# Reading the interface between a minibinder and PinR

A phenylalanine projects from a helix of the serine recombinase PinR, from Pseudomonadota, and our starting design, an 88-residue minibinder with three helices, gathers side chains around its ring.

Target sequence: MSRTFLYARVSTAEQTTDNQLLEVQAAGFTILPRHTITETISGSVPGTERPGFAKLLEKLDEGDTLVVTKLDRLGRNTADVLATVESLAAAKVHVHCLALKGVDLTSASGKLHMTVLAAVAQFERDLLIERTHAGLARAKAEGKKLGRRASLTDEQKAEVRARIAAGATARGLAAEYGVSHPTILKAAQAA

Starting binder: SPSAARLAAAARRAALLRQARRVKRMMSGLADEEQRREVDELFDEIEDLIRNEEEYDEEDYRRRLRTLRRRLRRLLRRILERASRESQ

In silico complex, binder last:
Amino acid sequence: MSRTFLYARVSTAEQTTDNQLLEVQAAGFTILPRHTITETISGSVPGTERPGFAKLLEKLDEGDTLVVTKLDRLGRNTADVLATVESLAAAKVHVHCLALKGVDLTSASGKLHMTVLAAVAQFERDLLIERTHAGLARAKAEGKKLGRRASLTDEQKAEVRARIAAGATARGLAAEYGVSHPTILKAAQAA
Amino acid sequence: SPSAARLAAAARRAALLRQARRVKRMMSGLADEEQRREVDELFDEIEDLIRNEEEYDEEDYRRRLRTLRRRLRRLLRRILERASRESQ
Repeated sequence: MSRTFLYARVSTAEQTTDNQLLEVQAAGFTILPRHTITETISGSVPGTERPGFAKLLEKLDEGDTLVVTKLDRLGRNTADVLATVESLAAAKVHVHCLALKGVDLTSASGKLHMTVLAAVAQFERDLLIERTHAGLARAKAEGKKLGRRASLTDEQKAEVRARIAAGATARGLAAEYGVSHPTILKAAQAA
Repeated sequence: SPSAARLAAAARRAALLRQARRVKRMMSGLADEEQRREVDELFDEIEDLIRNEEEYDEEDYRRRLRTLRRRLRRLLRRILERASRESQ
């Protein structure tokens, strides 16, 4: 007979995990009190660094089932959730998430969810890596002015064109409107 | 600064934009009509941030990226929930 565990997490001691247990029971899972793992810890803490979750992962064995109410119980972000589910699947532990209609993320029916989660996790990782490279390139290009990218309204573009025709410089207009020099030049070229 | 560095940065941005479009297609394929509009809007903003990264200082870029990533995760969860209803 397989064991079914609930992992329930809240962010503050004033919150209670009772609602999560009730939700899981309403979905048809029977969970013994000794298989209900609760903890108060921030969702921003990685799953493997959550003492209660880490202890639960050590107790889970082949054929067991883990139920959570939402994906953020399994990790702090998409990559963490993916890693957790993959490790449990390798251990032949079933993982159900009620927010996803109780789908077993470790099964063939959960494959689509895992494929998209993996793609998003990789994309998020690559976004962070690209910013590191861009930051280095910008530091080397010193002289570029920092600033929020500003755009011109259609009325401002018309005003820029008219003022250039009247003799204003593009650099002067860039300073006045708080936009880059190329933004002014682009507006001047528009018909 | 070296033109080789600028060419490498441009290549990395192009690869990242291709990856963004792949992820957009995967999410759109699972989404209903309303969710597809949300995916389109979100990815327009993500791609704009990637294309124009040099226009932002580091703090502003990181803040905008955090917001967009939070929206991405939230939208992904909603799409996956709907797809679960439709898959057998």

Every effect described here rests on how a predicted interface is rated, so structures and outcomes alike are computed rather than measured. Each mutant is compared with its parent, the best design so far. Residues belong to the binder unless marked as the target's.

## L16F, A20L, S84L

Problem: L16 and A20 touch that phenylalanine, target F123, while S84 hydrogen-bonds to target H113. What follows from L to F at position 16, A to L at 20 and S to L at 84?

Solution: Predicted binding is greatly reduced. No reliable pose emerges, so crowding by the larger side chains is only a guess.

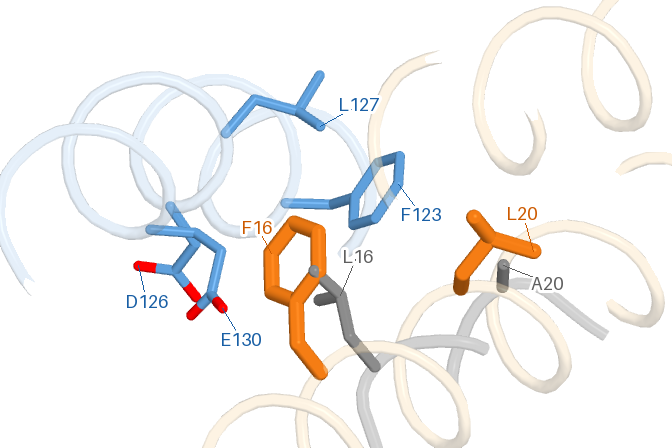
Substitutions L16F and A20L near target F123 and L127, with old side chains gray, new ones orange and target residues blue. Dashes in these pictures mark polar contacts in a single prediction; the text goes by what most predictions agree on, which may be fewer bonds.

## R12S, M26V, L72Y

Problem: R12 pairs with target E130, M26 touches target T115, V116 and A119, and L72 meets target V120 and F123. How do R to S at position 12, M to V at 26 and L to Y at 72 fare?

Solution: The mutant is computed to be unfavorable. Its placement is too uncertain for contacts to explain why.

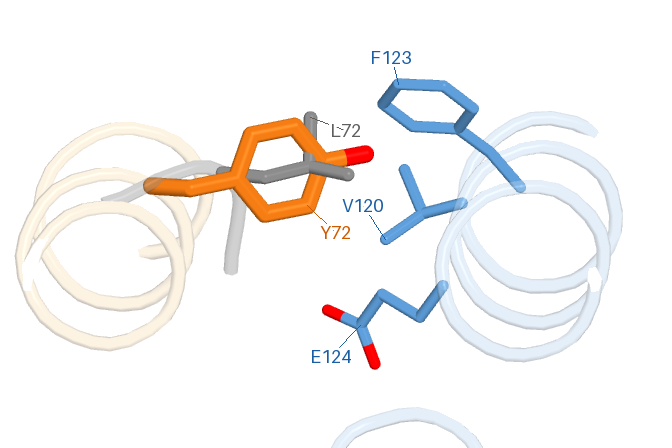
L72Y beside target V120, F123 and E124.

## R12N, Y56E, L65N

Problem: R12 pairs with target E130, Y56's backbone bonds to target R138, and L65 touches target L127. What about R to N at position 12, Y to E at 56 and L to N at 65?

Solution: Predicted binding is essentially unchanged, and the parent stays. N65 hydrogen-bonds to the backbone of target L127, and new salt bridges from E53 may offset those lost.

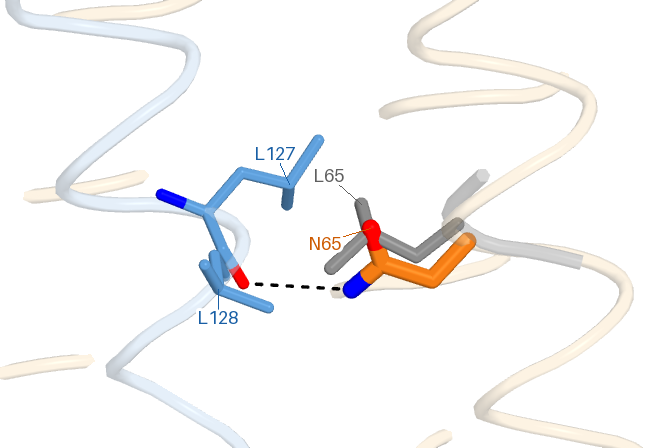
L65N beside target L127 and L128.

## Q19Y, E55D, R77K

Problem: Q19 hydrogen-bonds to target D126, while E55 and R77 lack steady partners. Do Q to Y at position 19, E to D at 55 and R to K at 77 matter?

Solution: They are computed to be neutral. Y19 bonds instead to the backbone of target A119 and lies against target Q122 and F123, plausibly an even trade.

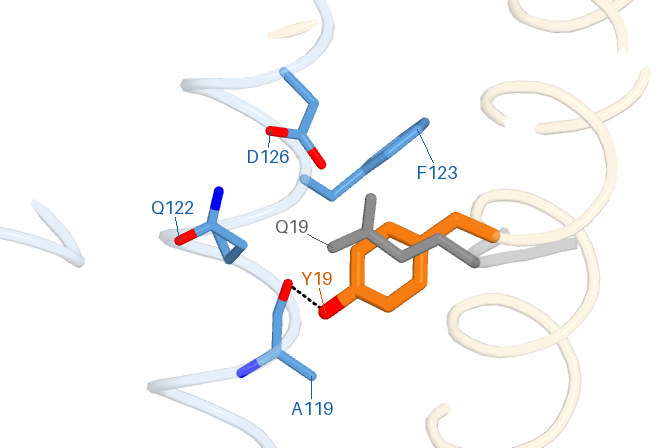
Q19Y among target A119, Q122, F123 and D126.

## L65I, R69S, E81W

Problem: L65 touches target L127, R69 pairs with target E124, and E81 rests on target A99 and L100. What comes of L to I at position 65, R to S at 69 and E to W at 81?

Solution: Predicted binding holds level. The binder shifts and W81 also reaches target K101, perhaps balancing the lost salt bridge.

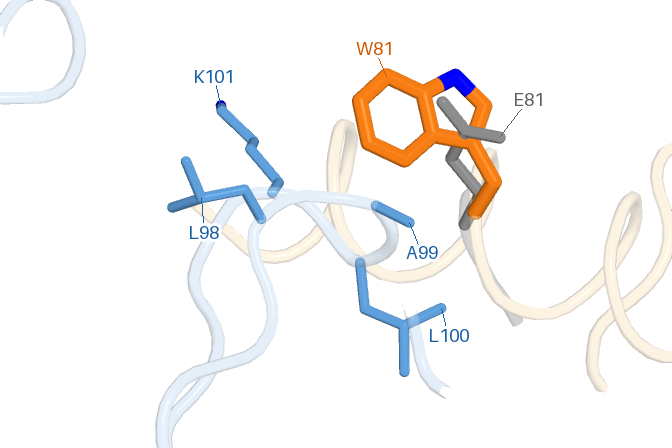
E81W beside target A99, L100 and K101.

## N52Y, R73D, S84A

Problem: N52 has no steady contact, R73 pairs with target E124, and S84 bonds to target H113. What happens with N to Y at position 52, R to D at 73 and S to A at 84?

Solution: Predicted binding is greatly improved, and this mutant becomes the parent. In a shifted pose, Y52 reaches target S180 and P182, D73 hydrogen-bonds to target T78, and A84 touches target L100. The new fit seems to outweigh repulsion between D73 and target E124, though no substitution can be credited alone.

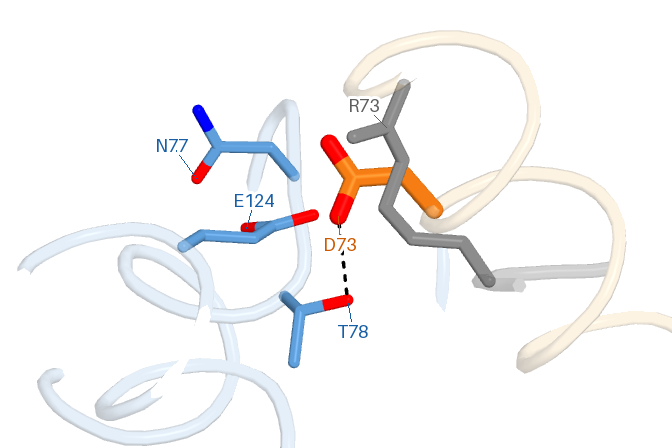
R73D with target N77, T78 and E124.

## D57G, L65A, L80F

Problem: D57 now pairs with target K145, L65 touches target L127 and L128, and L80 meets target L71 and L117. What do D to G at position 57, L to A at 65 and L to F at 80 do?

Solution: Predicted binding is about the same, so none is kept. F80 adds target L100, H113 and V116 to its contacts, a gain that the lost salt bridge or smaller A65 may cancel.

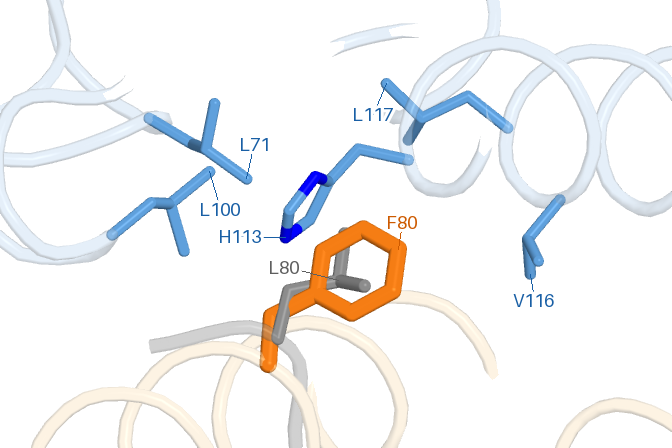
L80F among target L71, L100, H113, V116 and L117.

## A5Y, L72K, D73T

Problem: A5 has no steady partner, L72 contacts target V120, F123 and E124, and D73 bonds to target T78. How about A to Y at position 5, L to K at 72 and D to T at 73?

Solution: This is computed to be strongly unfavorable. K72 gains a salt bridge to target E124, but burying its charge beside target V120 is probably costly. T73 also loses the hydrogen bond.

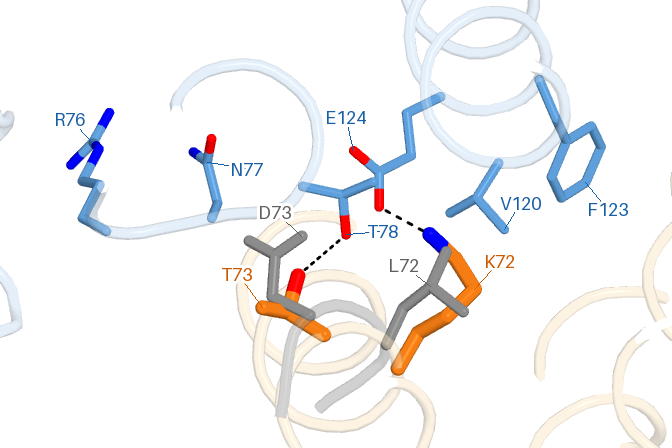
L72K and D73T near target T78, V120, F123 and E124.

## P2D, A5L, A9S

Problem: P2, A5 and A9 make no lasting target contact. What is the effect of P to D at position 2, A to L at 5 and A to S at 9?

Solution: Predicted binding barely moves. L5 touches target A134 and S9 hydrogen-bonds to target T132, but these peripheral contacts apparently add little.

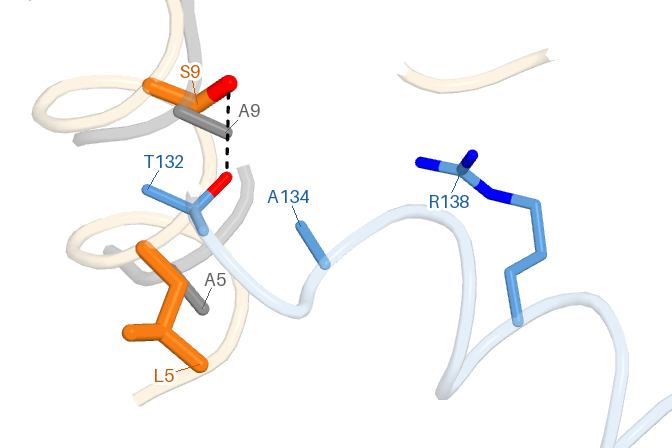
A9S and A5L near target T132 and A134.

## E54F, Y61T, L80Y

Problem: E54 grazes the target, Y61 leans on target R131, and L80 meets target L71 and L117. Where do E to F at position 54, Y to T at 61 and L to Y at 80 lead?

Solution: Predicted binding is sharply reduced. The binder moves, T61 hardly reaches target R131, and Y80 leaves both leucines while bonding to the backbone of target H113. Either loss of packing could be responsible.

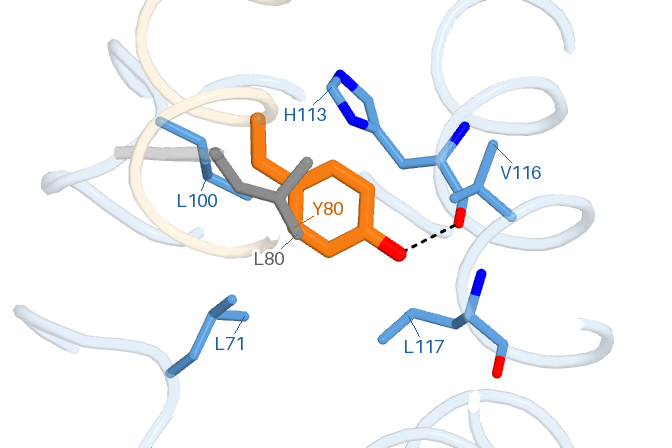
L80Y with target L71, H113 and L117.

## Y52I, L72Y, A84M

Problem: Y52 touches target S180 and P182, L72 covers target V120, and A84 meets target L100. What follows Y to I at position 52, L to Y at 72 and A to M at 84?

Solution: The set is computed to be highly unfavorable, with no dependable pose. Earlier losses also involve tyrosine at 72 or bulk at 84, suggesting limited room without proving it.

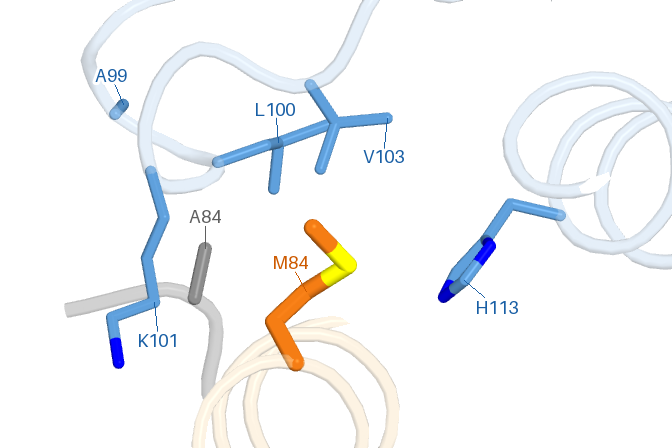
A84M near target L100, K101 and H113.

## A5Q, E55H, Y56V

Problem: A5 lacks a partner, E55 bonds to target S180, and Y56 contacts target R131 and P182. What about A to Q at position 5, E to H at 55 and Y to V at 56?

Solution: The computed effect is neutral. H55 finds target L146, and V56 keeps the backbone hydrogen bond to target R131, which presumably needs no particular side chain.

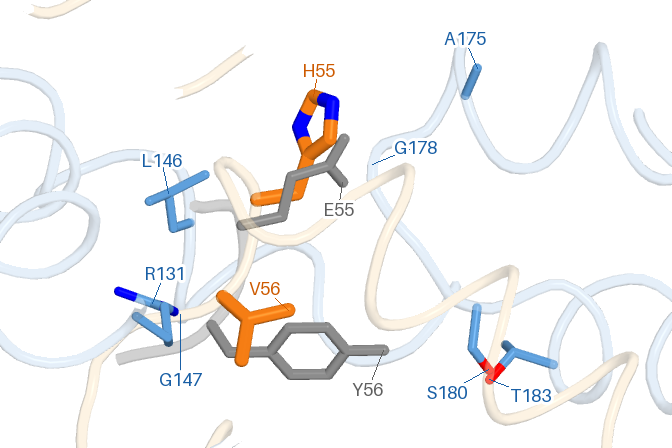
E55H and Y56V near target R131, L146 and S180.

## S3T, M27L, L65V

Problem: S3 has no steady contact, M27 brushes target V120, and L65 touches target L127 and L128. Do S to T at position 3, M to L at 27 and L to V at 65 matter?

Solution: Predicted binding is effectively unchanged. V65 retains both leucine contacts, consistent with a tolerant position.

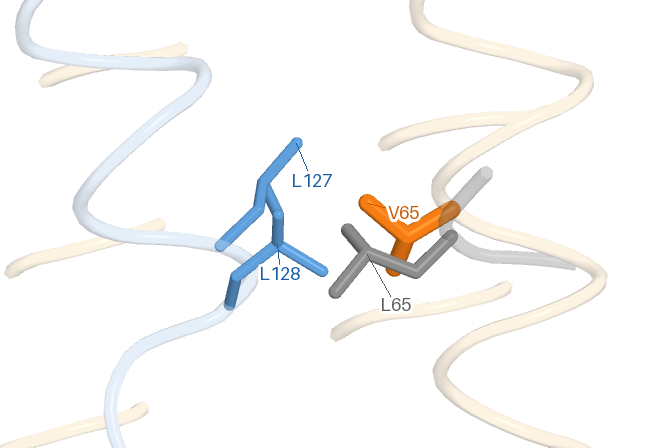
L65V beside target L127 and L128.

## Q19F, E54V, L80I

Problem: Q19 bonds to target D126, E54 skims target R131, and L80 meets target L71 and L117. How do Q to F at position 19, E to V at 54 and L to I at 80 fare?

Solution: Predicted binding is reduced. The F19 ring cannot hydrogen-bond as glutamine and tyrosine do, and I80 loses target L71. Either may contribute.

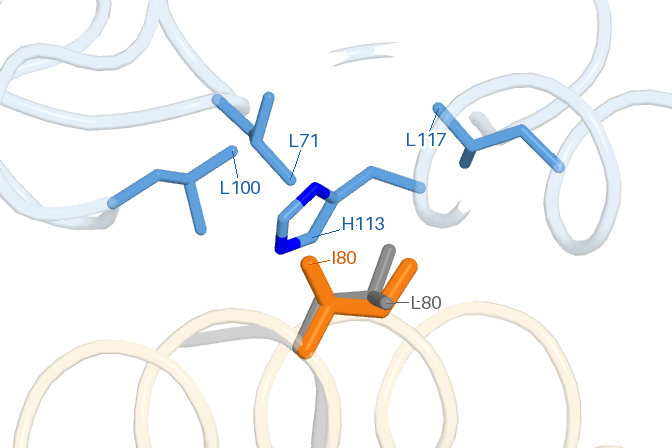
L80I with target L71, L100, H113 and L117.

## D57G, R77Y, L80F

Problem: D57 pairs with target K145, while R77 and L80 both touch target L71. What comes of D to G at position 57, R to Y at 77 and L to F at 80?

Solution: The mutant is computed to be favorable and becomes the parent. Y77 lies against target L71 and hydrogen-bonds to target T78, while F80 spans target L71, H113, V116 and L117. G57 and F80 also appear in the neutral mutant with A65, so the difference lies in adding Y77, keeping L65, or both.

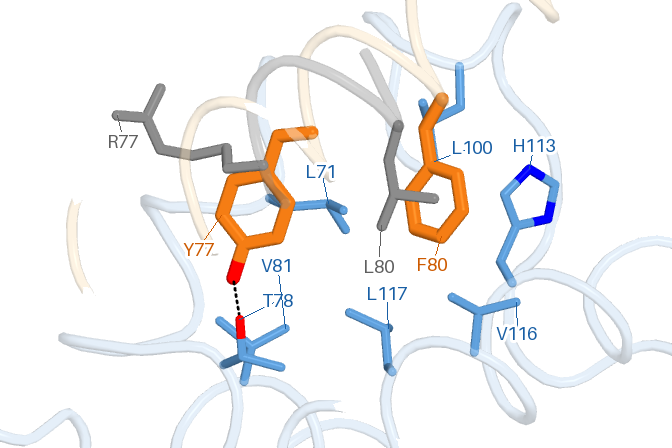
L80F and R77Y near target L71, T78, V116 and L117.

## R12L, R69I, F80D

Problem: R12 grazes target E130, R69 pairs with target E124, and F80 covers the patch around target L117. What happens with R to L at position 12, R to I at 69 and F to D at 80?

Solution: Predicted binding is greatly reduced. The pose shifts, and D80 bonds to target H113 but loses target L71, V116 and L117. A carboxylate probably suits this oily patch poorly, though I69 also gives up a salt bridge.

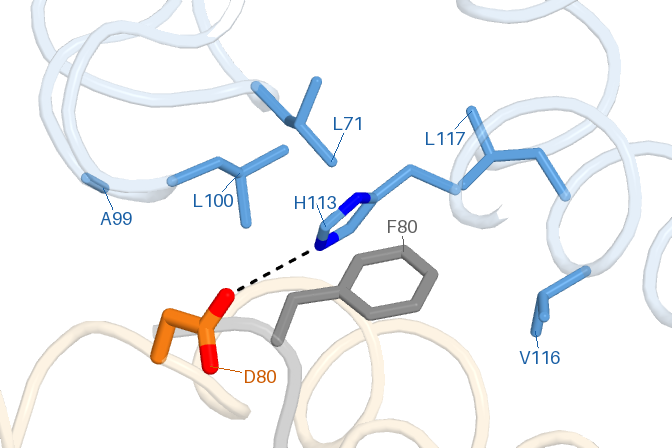
F80D with target L71, H113, V116 and L117.

## What PinR wants from a binder

The best design carries Y52, G57, D73, Y77, F80 and A84, and its predicted binding is greatly improved over the start.

Final binder: SPSAARLAAAARRAALLRQARRVKRMMSGLADEEQRREVDELFDEIEDLIRYEEEYGEEDYRRRLRTLRRRLDRLLYRIFERAARESQ

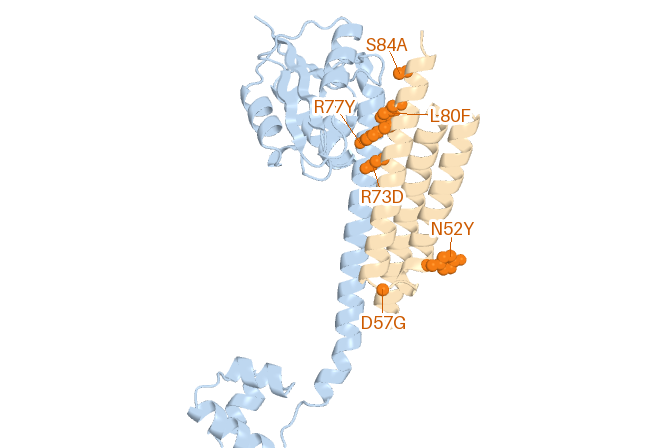
The final complex, with the target pale blue, the binder pale orange and side chains that differ from the start as orange spheres.

The predictions favor nonpolar packing along the target's helix: A20, V23, I46 and I50 around target F123, L16 on target L127, M26 on target V116, and L72 and L76 on target V120. They also favor phenylalanine at 80, reaching target L71 and L117, and a small residue at 84. Polar contacts border this core, with Q19 bonding to target D126, R69 to target E124, and D73 and Y77 to target T78, while Y61 rests on target R131.

Position 65 and the binder's first few residues appear tolerant. The predictions disfavor mutants with tyrosine or lysine at 72, bulk at 84, or aspartate, tyrosine or isoleucine at 80. Because the substitutions come in groups, each single-position preference remains an inference.